# Editing a minibinder against a fervidolysin-like prodomain

The target is a fervidolysin-like N-terminal prodomain-containing protein from the Cyanobacteriota/Melainabacteria group.

Target sequence: MPDSPQHVPNQILLMIKSATSDQEAAAAIAKCGGVIIKQNSNGRLRSVLIEAKDVESTIEQLKLSNCFDAIQPNYISKIPE

Starting binder: MSEEEEKKEKIEEFEKLLKIFKKEARRIAKEKGVKDFKKYLFSPELAMPLKVLINFMLQVKDEYPDVYEKLKKLFNKMMEE

Predicted structure:
């Protein structure tokens, strides 16, 4: 039986919508109590790693903001073959 | 919603993320003059956005292993072109 994927506790990986400004994304993150740990600055392909106390509830709040194309727990990943 | 509808939504969401990733990665590669797009996709500059795609697949693998196999095919197709 394969093990479920492991994730880093209290971390959420986000991808910012191209139409959303950095300020709008930061405000949405702060509103739900998230703290930015790391962000990618490759122009329009922007990803943010945040810390949050309650991953499940924070994901739901971030979904409601409509600022993000992807909202996920931060899985410990290896690139699949 | 039904299991079949949820599986369809996961596939559609992943296709959307793949489209965004491919489009924006090609745009950045063109701006930088990169010749080998496939090799560029695994560069450190794209590590976080690529992780978004991989984490999506891992979340699906935990819930719907059969859908995960389809997502893997879509991901590999994007890597080829």
């Amino acid at each position: 039986m394969p093990d479920s994927p492991q994730h880093v506790p209290n971390q959420i990986l986000l991808m910012i919508k191209s139409a959303t400004s950095d300020q709008e994304a930061a405000a949405a993150i702060a509103k739900c109590g998230g703290v930015i740990i790391k962000q990618n600055s490759n122009g329009r392909l922007r990803s943010v790693l945040i810390e949050a106390k309650d991953v499940e509830s924070t994901i739901e709040q971030l979904k409601l903001s409509n600022c993000f194309d992807a909202i996920q727990p931060n899985y410990i990943s290896k690139i699949p073959e | 919603m039904s299991e079949e509808e949820e599986k369809k939504e996961k596939i559609e969401e992943f296709e959307k993320l793949l489209k965004i990733f491919k489009k924006e990665a090609r745009r950045i590669a063109k701006e930088k003059g990169v010749k080998d797009f496939k090799k560029y996709l695994f560069s450190p500059e794209l590590a976080m956005p690529l992780k978004v795609l991989i984490n999506f697949m891992l979340q699906v693998k935990d819930e719907y292993p059969d859908v995960y196999e389809k997502l893997k095919k879509l991901f590999n197709k994007m890597m080829e072109e």

All structures and binding effects here are computed predictions, not experimental measurements.

## 1. Asn55Ala + Gln59Leu

The starting binder is the first reference. Its Asn55 hydrogen-bonds to target Gln72, and both Asn55 and Gln59 lie against target Tyr75. Does this candidate leave binding intact?

No, predicted binding is impaired, and no reliable pose emerges. Losing the hydrogen bond may matter, but the two edits cannot be separated.

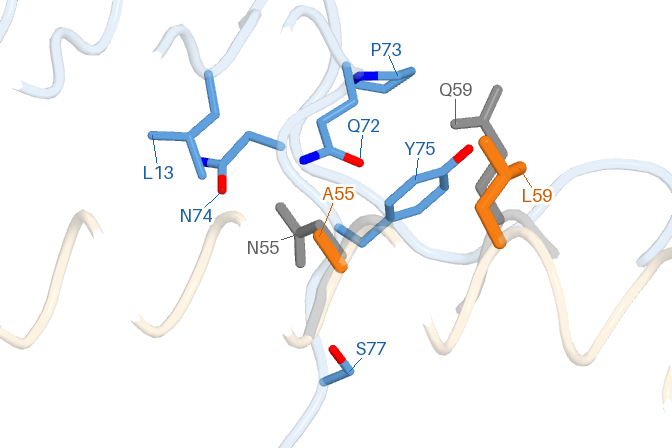
Asn55Ala + Gln59Leu near target Gln72 and Tyr75, with old side chains gray, new ones orange and target residues blue. The close-ups each come from a single predicted structure, whose polar contacts are dashed; only those that persist from model to model count as bonds in the text.

## 2. Lys51Ala

Binder Lys51 touches target Leu13 and hydrogen-bonds to Asn74 and the Tyr75 backbone. Does alanine weaken or strengthen the association?

It strengthens it in the model, and this candidate becomes the reference. Ala51 only grazes target Leu13, Ile76 and Ile79. Binder Asn55 gains contact with Leu13 and a hydrogen bond to the Pro73 backbone, while binder Ile54 shifts from Ile79 and Pro80 to Ile76. Removing a long, charged side chain probably lets the helix settle against this hydrophobic patch.

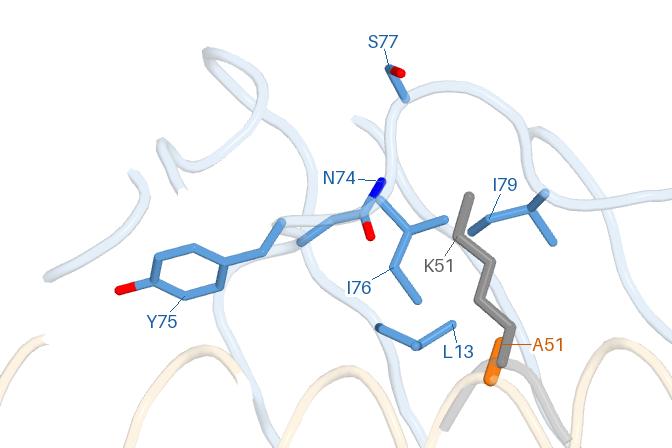
Lys51Ala beside target Leu13, Asn74, Tyr75 and Ile76.

## 3. Ala25Trp + Val52Asn + Gln59Arg

Binder Ala25 skims target Leu45, and Gln59 meets Tyr75. Val52 sits on target Leu13 and Met15, with a backbone hydrogen bond to Gln72. Do these edits affect binding?

They seem to: predicted binding weakens sharply, leaving no dependable pose. Asparagine may be too polar for Leu13 and Met15, though either of the larger replacements could also contribute.

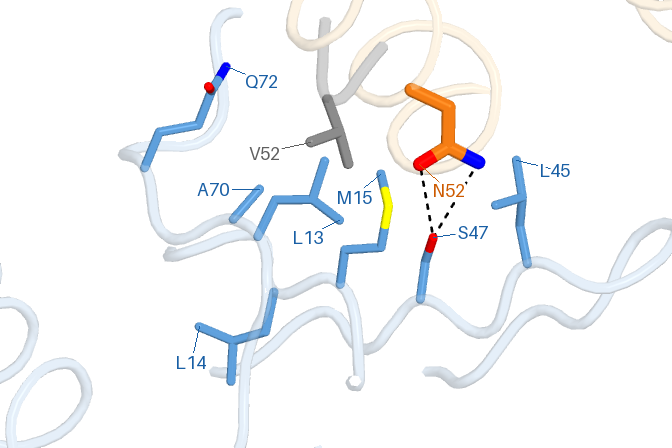
Val52Asn near target Leu13, Met15 and Gln72.

## 4. Phe56Asn

Binder Phe56 makes only a glancing contact with target Gln72. Would asparagine hurt how the binder sticks?

No, the model shows no real effect, and the reference stays. Asn56 hydrogen-bonds to Gln72, but binder Asn55 loses its bond to the target Pro73 backbone and binder Pro49 leaves Asn40. The gain and losses may cancel.

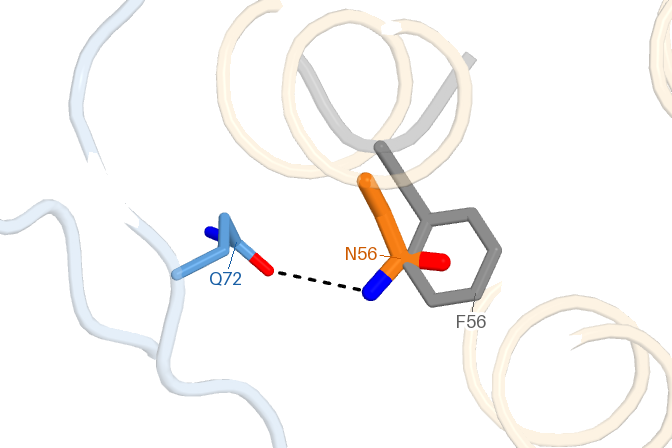
Phe56Asn next to target Gln72.

## 5. Ile20Tyr + Glu24Val + Arg27Tyr

On the binder's first helix, Ile20 contacts target Met15 and Asp69. Glu24 touches target Leu45 and forms a salt bridge with Arg44, which binder Arg27 also approaches. Is this candidate likely to harm binding?

Yes, severe harm is predicted, and the binder cannot be placed with confidence. Valine cannot keep the salt bridge, and tyrosine may crowd Met15, but neither cause is isolated.

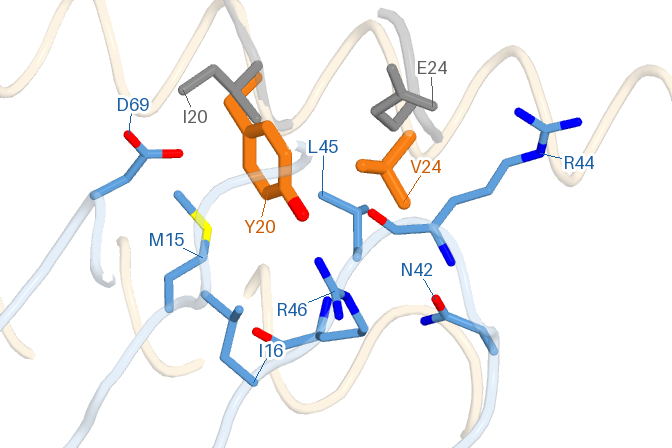
Ile20Tyr + Glu24Val laid onto the earlier design's pose, near target Met15, Arg44, Leu45 and Asp69.

## 6. Ala47Pro + Pro49Ile

At the start of the binder's third helix, Ala47 touches target Pro80, and Pro49 touches Asn40 and Leu45. Is binding lost with these edits?

Yes, computed binding declines steeply, with no trustworthy pose. Proline restricts the backbone, so adding one and removing another may distort this end of the helix.

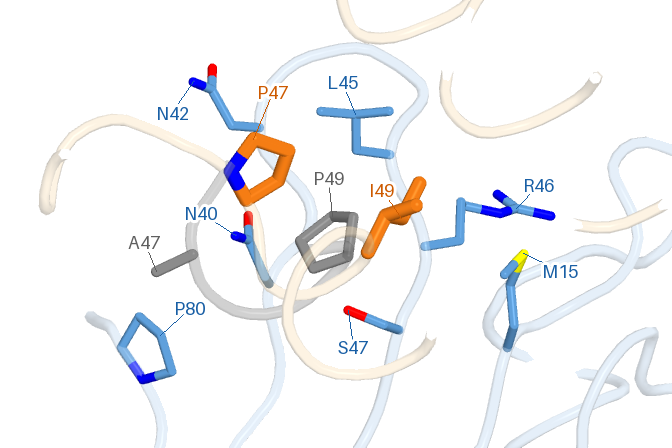
Ala47Pro + Pro49Ile near target Asn40, Leu45 and Pro80.

## 7. Asn55His

Binder Asn55 is surrounded by target Leu13, Asn74, Tyr75 and Ile76. It hydrogen-bonds to Gln72 and to the backbone of Pro73 and Tyr75. Does histidine leave binding intact?

No, this one edit greatly impairs predicted binding and leaves the pose uncertain. Histidine can form hydrogen bonds, but its ring is probably too large for this space.

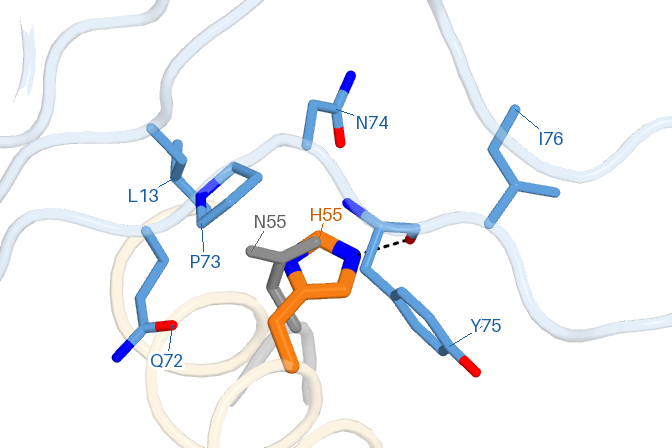
Asn55His among target Leu13, Gln72, Pro73 and Tyr75.

## 8. Met48Glu + Pro49Glu

Binder Met48 spreads across target Lys38, Gln39, Asn40, Ser47, Val48 and Leu49, while Pro49 meets Asn40 and Leu45. Do two glutamates weaken or strengthen the association?

They are predicted to weaken it drastically, and no convincing pose results. Burying charges where nonpolar side chains sat is probably costly, even with target Lys38 nearby.

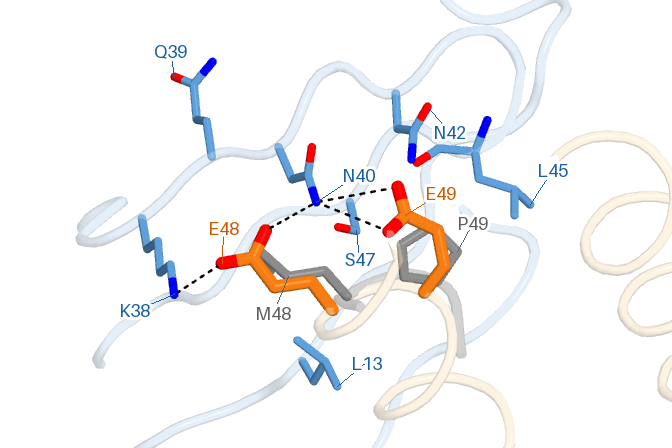
Met48Glu + Pro49Glu near target Lys38, Asn40, Leu45 and Ser47.

## 9. Leu17Gln + Glu45Ser + Ala51Ile

Binder Leu17 rests on target Asp69 and Ala70, and the Glu45 backbone hydrogen-bonds to Asn42. Ala51 lightly touches target Leu13, Ile76 and Ile79. Does this candidate change how the binder binds?

It seems to: modelled binding weakens. Ser45 keeps the backbone bond, but Gln17 only brushes the target. Ile51 reaches target Ile76, Ile79 and Pro80, while binder Val52 loses Leu13. Extra bulk at 51 may lift the helix, or the looser fit at 17 may be responsible.

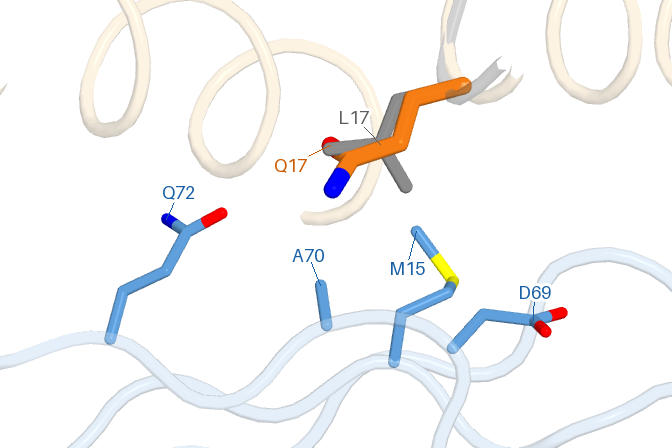
Leu17Gln near target Met15, Asp69, Ala70 and Gln72.

## 10. Asn55Leu

Binder Asn55 still hydrogen-bonds to target Gln72 and the Pro73 and Tyr75 backbone. Would the similarly sized leucine hurt binding?

Yes, it is predicted to hurt badly, with no reliable pose. Leucine's side chain cannot hydrogen-bond, so it probably covers polar target groups without giving them a partner.

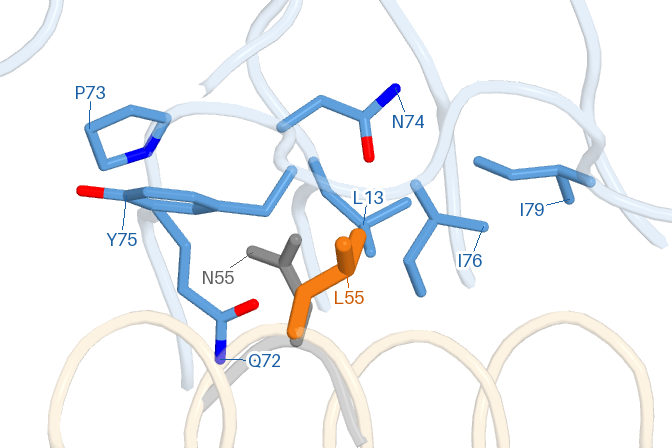
Asn55Leu laid onto the earlier design's pose, beside target Gln72, Pro73 and Tyr75.

## 11. Arg27Leu + Asp62Lys

Binder Arg27 lies against target Arg44, bringing two positive charges together. Asp62 just reaches target Pro5 and Tyr75. Is this pair likely to be harmful?

No, it is predicted to be beneficial and becomes the reference. Leu27 keeps the Arg44 contact, binder Glu31 joins it there, and Lys62 leans on Tyr75. Relief of charge repulsion is a plausible reason, although neither edit is tested alone.

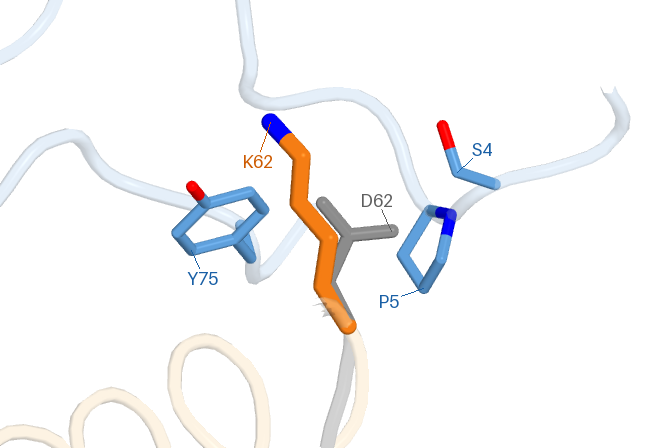
Asp62Lys near target Ser4, Pro5 and Tyr75.

## 12. Leu17Phe + Gln59Arg

Binder Leu17 contacts target Asp69 and Ala70, and Gln59 contacts Tyr75. Is binding lost when both grow larger?

Yes, predicted binding falls a long way. Phe17 touches target Met15 and Ala70, and Arg59 stays on Tyr75. Binder Ile20 loses Asp69 and binder Leu58 loses Tyr75, but these modest shifts do not explain so large a drop.

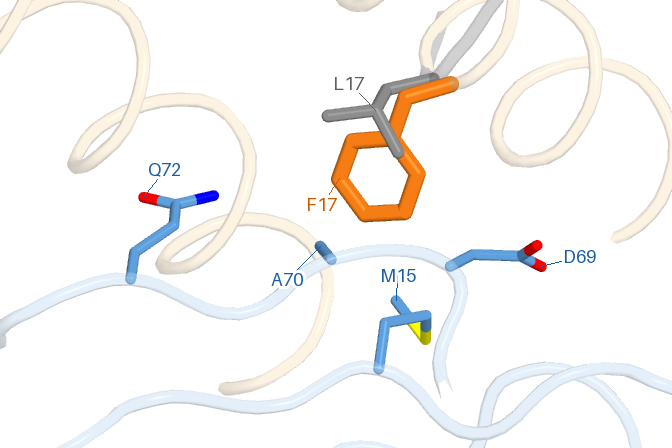
Leu17Phe near target Met15, Asp69 and Ala70.

## 13. Tyr40Glu + Pro49Ile + Ile54Val

Binder Tyr40 grazes target Asn42, Pro49 sits on Leu45 and Ser47, and Ile54 sits on Ile76. Does this candidate leave binding intact?

No, modelled binding is heavily impaired. Val54 keeps Ile76, but Glu40 has no stable contact and Ile49 only skims target Met15, Arg46 and Ser47. Binder Phe21 and Glu24 both lose Leu45, and Leu17 loses Asp69. Pro49 may help seat target Leu45 against the first helix, though the other edits cloud that inference.

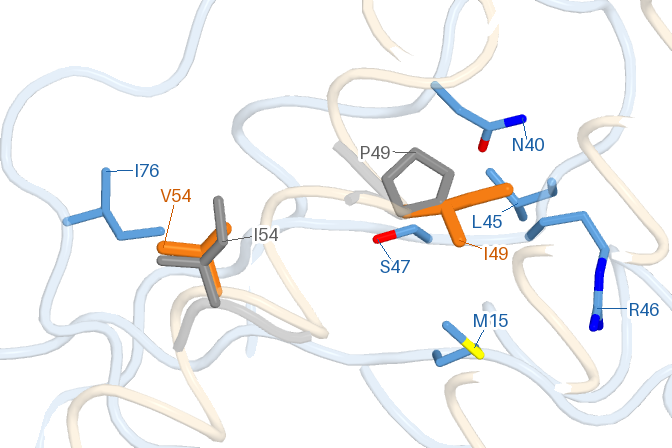
Pro49Ile + Ile54Val near target Leu45, Ser47 and Ile76.

## 14. Glu24Gln + Val52Ala + Lys62Val

Binder Glu24 pairs with target Arg44 and touches Leu45. Val52 covers target Leu13 and Met15, with a backbone bond to Gln72, and Lys62 meets Tyr75. Do these edits weaken or strengthen the association?

They weaken it in the prediction. Gln24 keeps both neighbors without the salt bridge, Ala52 retains only Leu13, and Val62 touches Pro5 and Tyr75. Binder Asn55 also loses its bond to Gln72. The missing charge pair and reduced hydrophobic cover may both contribute.

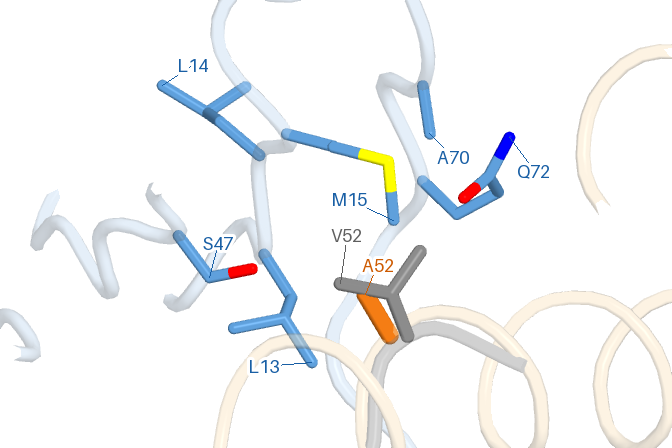
Val52Ala beside target Leu13, Met15 and Gln72.

## 15. Phe21Val + Pro49Lys

Binder Phe21 and Pro49 both press on target Leu45, and Pro49 also touches Ser47. Does replacing them affect binding?

It appears to: computed binding is much weaker, and the pose is unresolved. A smaller side chain at 21 and a charge at 49 probably strip Leu45 of its nonpolar surroundings.

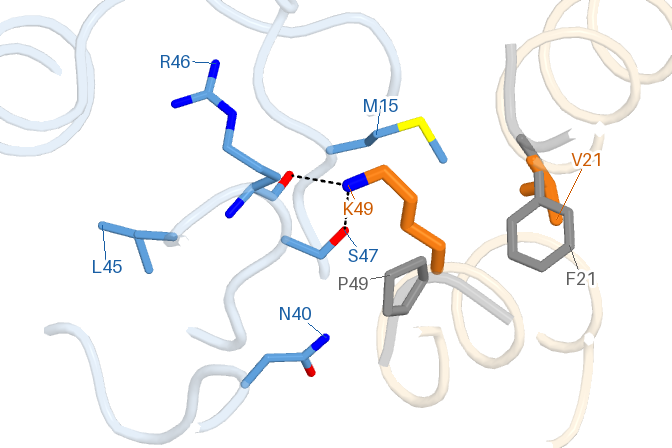
Phe21Val + Pro49Lys around target Leu45 and Ser47.

## 16. Ala51Gly + Asn55Gly

Binder Ala51 sits lightly by target Leu13, Ile76 and Ile79, while Asn55 hydrogen-bonds to Gln72, Pro73 and Tyr75. Would two glycines hurt?

Yes, they are predicted to hurt. Both make only faint contact, and the hydrogen bonds at 55 disappear, although binder Gln59 gains one to target Tyr75. Glycine also tends to destabilize helices, which may add to the cost.

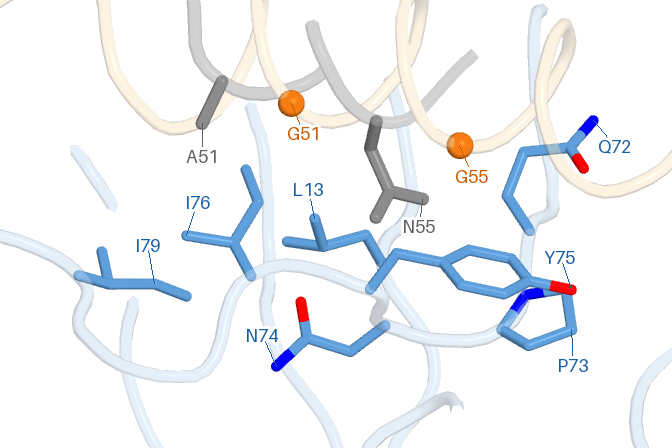
Ala51Gly + Asn55Gly near target Leu13, Gln72, Tyr75 and Ile76.

## 17. Asn55Ser + Phe56Asn + Gln59Trp

Binder Asn55 holds its hydrogen bonds to target Gln72, Pro73 and Tyr75, Phe56 lies against Gln72, and Gln59 touches Tyr75. Is this combination likely to harm binding?

No, the model finds it beneficial, and it becomes the reference. Ser55 keeps a hydrogen bond to the Tyr75 backbone, and Asn56 supplies one to Gln72. Trp59 spreads over the target's Ile59, Gln72, Pro73 and Tyr75, while binder Ala51 sits more firmly on Ile76 and Ile79.

Serine and asparagine seem to share the old polar role while tryptophan covers more surface. Phe56Asn alone is neutral in candidate 4 and the other edits are never isolated, so the credit belongs to the set.

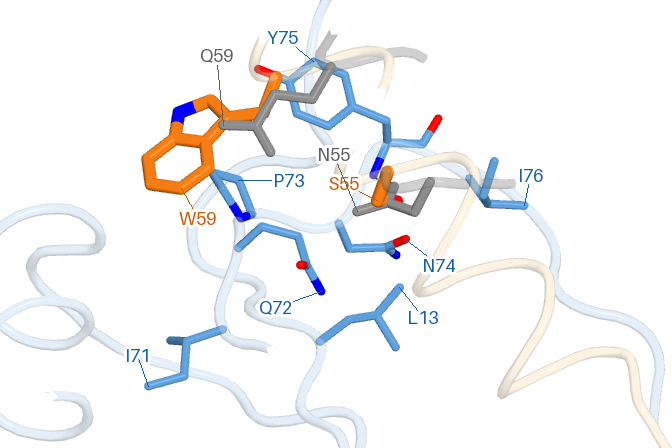
Asn55Ser + Gln59Trp beside target Gln72, Pro73 and Tyr75.

## What does this target want from a binder?

The best design is candidate 17, carrying Arg27Leu + Lys51Ala + Asn55Ser + Phe56Asn + Gln59Trp + Asp62Lys. It is predicted to bind far better than the start, with a confidently modelled interface.

Final binder: MSEEEEKKEKIEEFEKLLKIFKKEARLIAKEKGVKDFKKYLFSPELAMPLAVLISNMLWVKKEYPDVYEKLKKLFNKMMEE

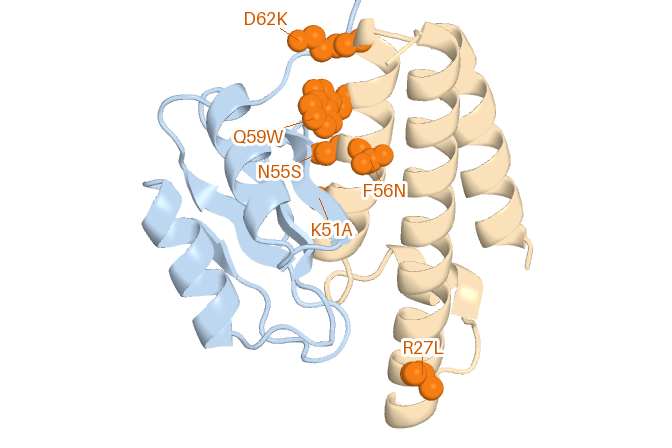
The final complex, with the target pale blue, the binder pale orange and side chains that differ from the start as orange spheres.

On the binder's third helix, the predictions favor a nonpolar core: Met48 across the target's strands, Pro49 on Leu45, and Val52 on Leu13 and Met15. Position 51 does best with a small alanine facing target Ile76 and Ile79. Position 55 favors a compact hydrogen-bonding side chain, either asparagine or serine accompanied by Asn56 and Trp59. That tryptophan offers a broad ring to the surface around target Pro73 and Tyr75.

On the first helix, they favor Leu17 by target Ala70, Ile20 by Asp69 and Phe21 on Leu45. Target Arg44 is best met by acidic or neutral neighbors, with Glu24 and Glu31 forming salt bridges and Leu27 alongside.

The clearest things to avoid, each shown by a single edit, are lysine at 51 and histidine or leucine at 55. Combined edits also argue, less directly, against replacing Pro49, putting charge at 48, making 52 smaller or polar, using glycine at 51 and 55, and placing arginine at 27 or 59.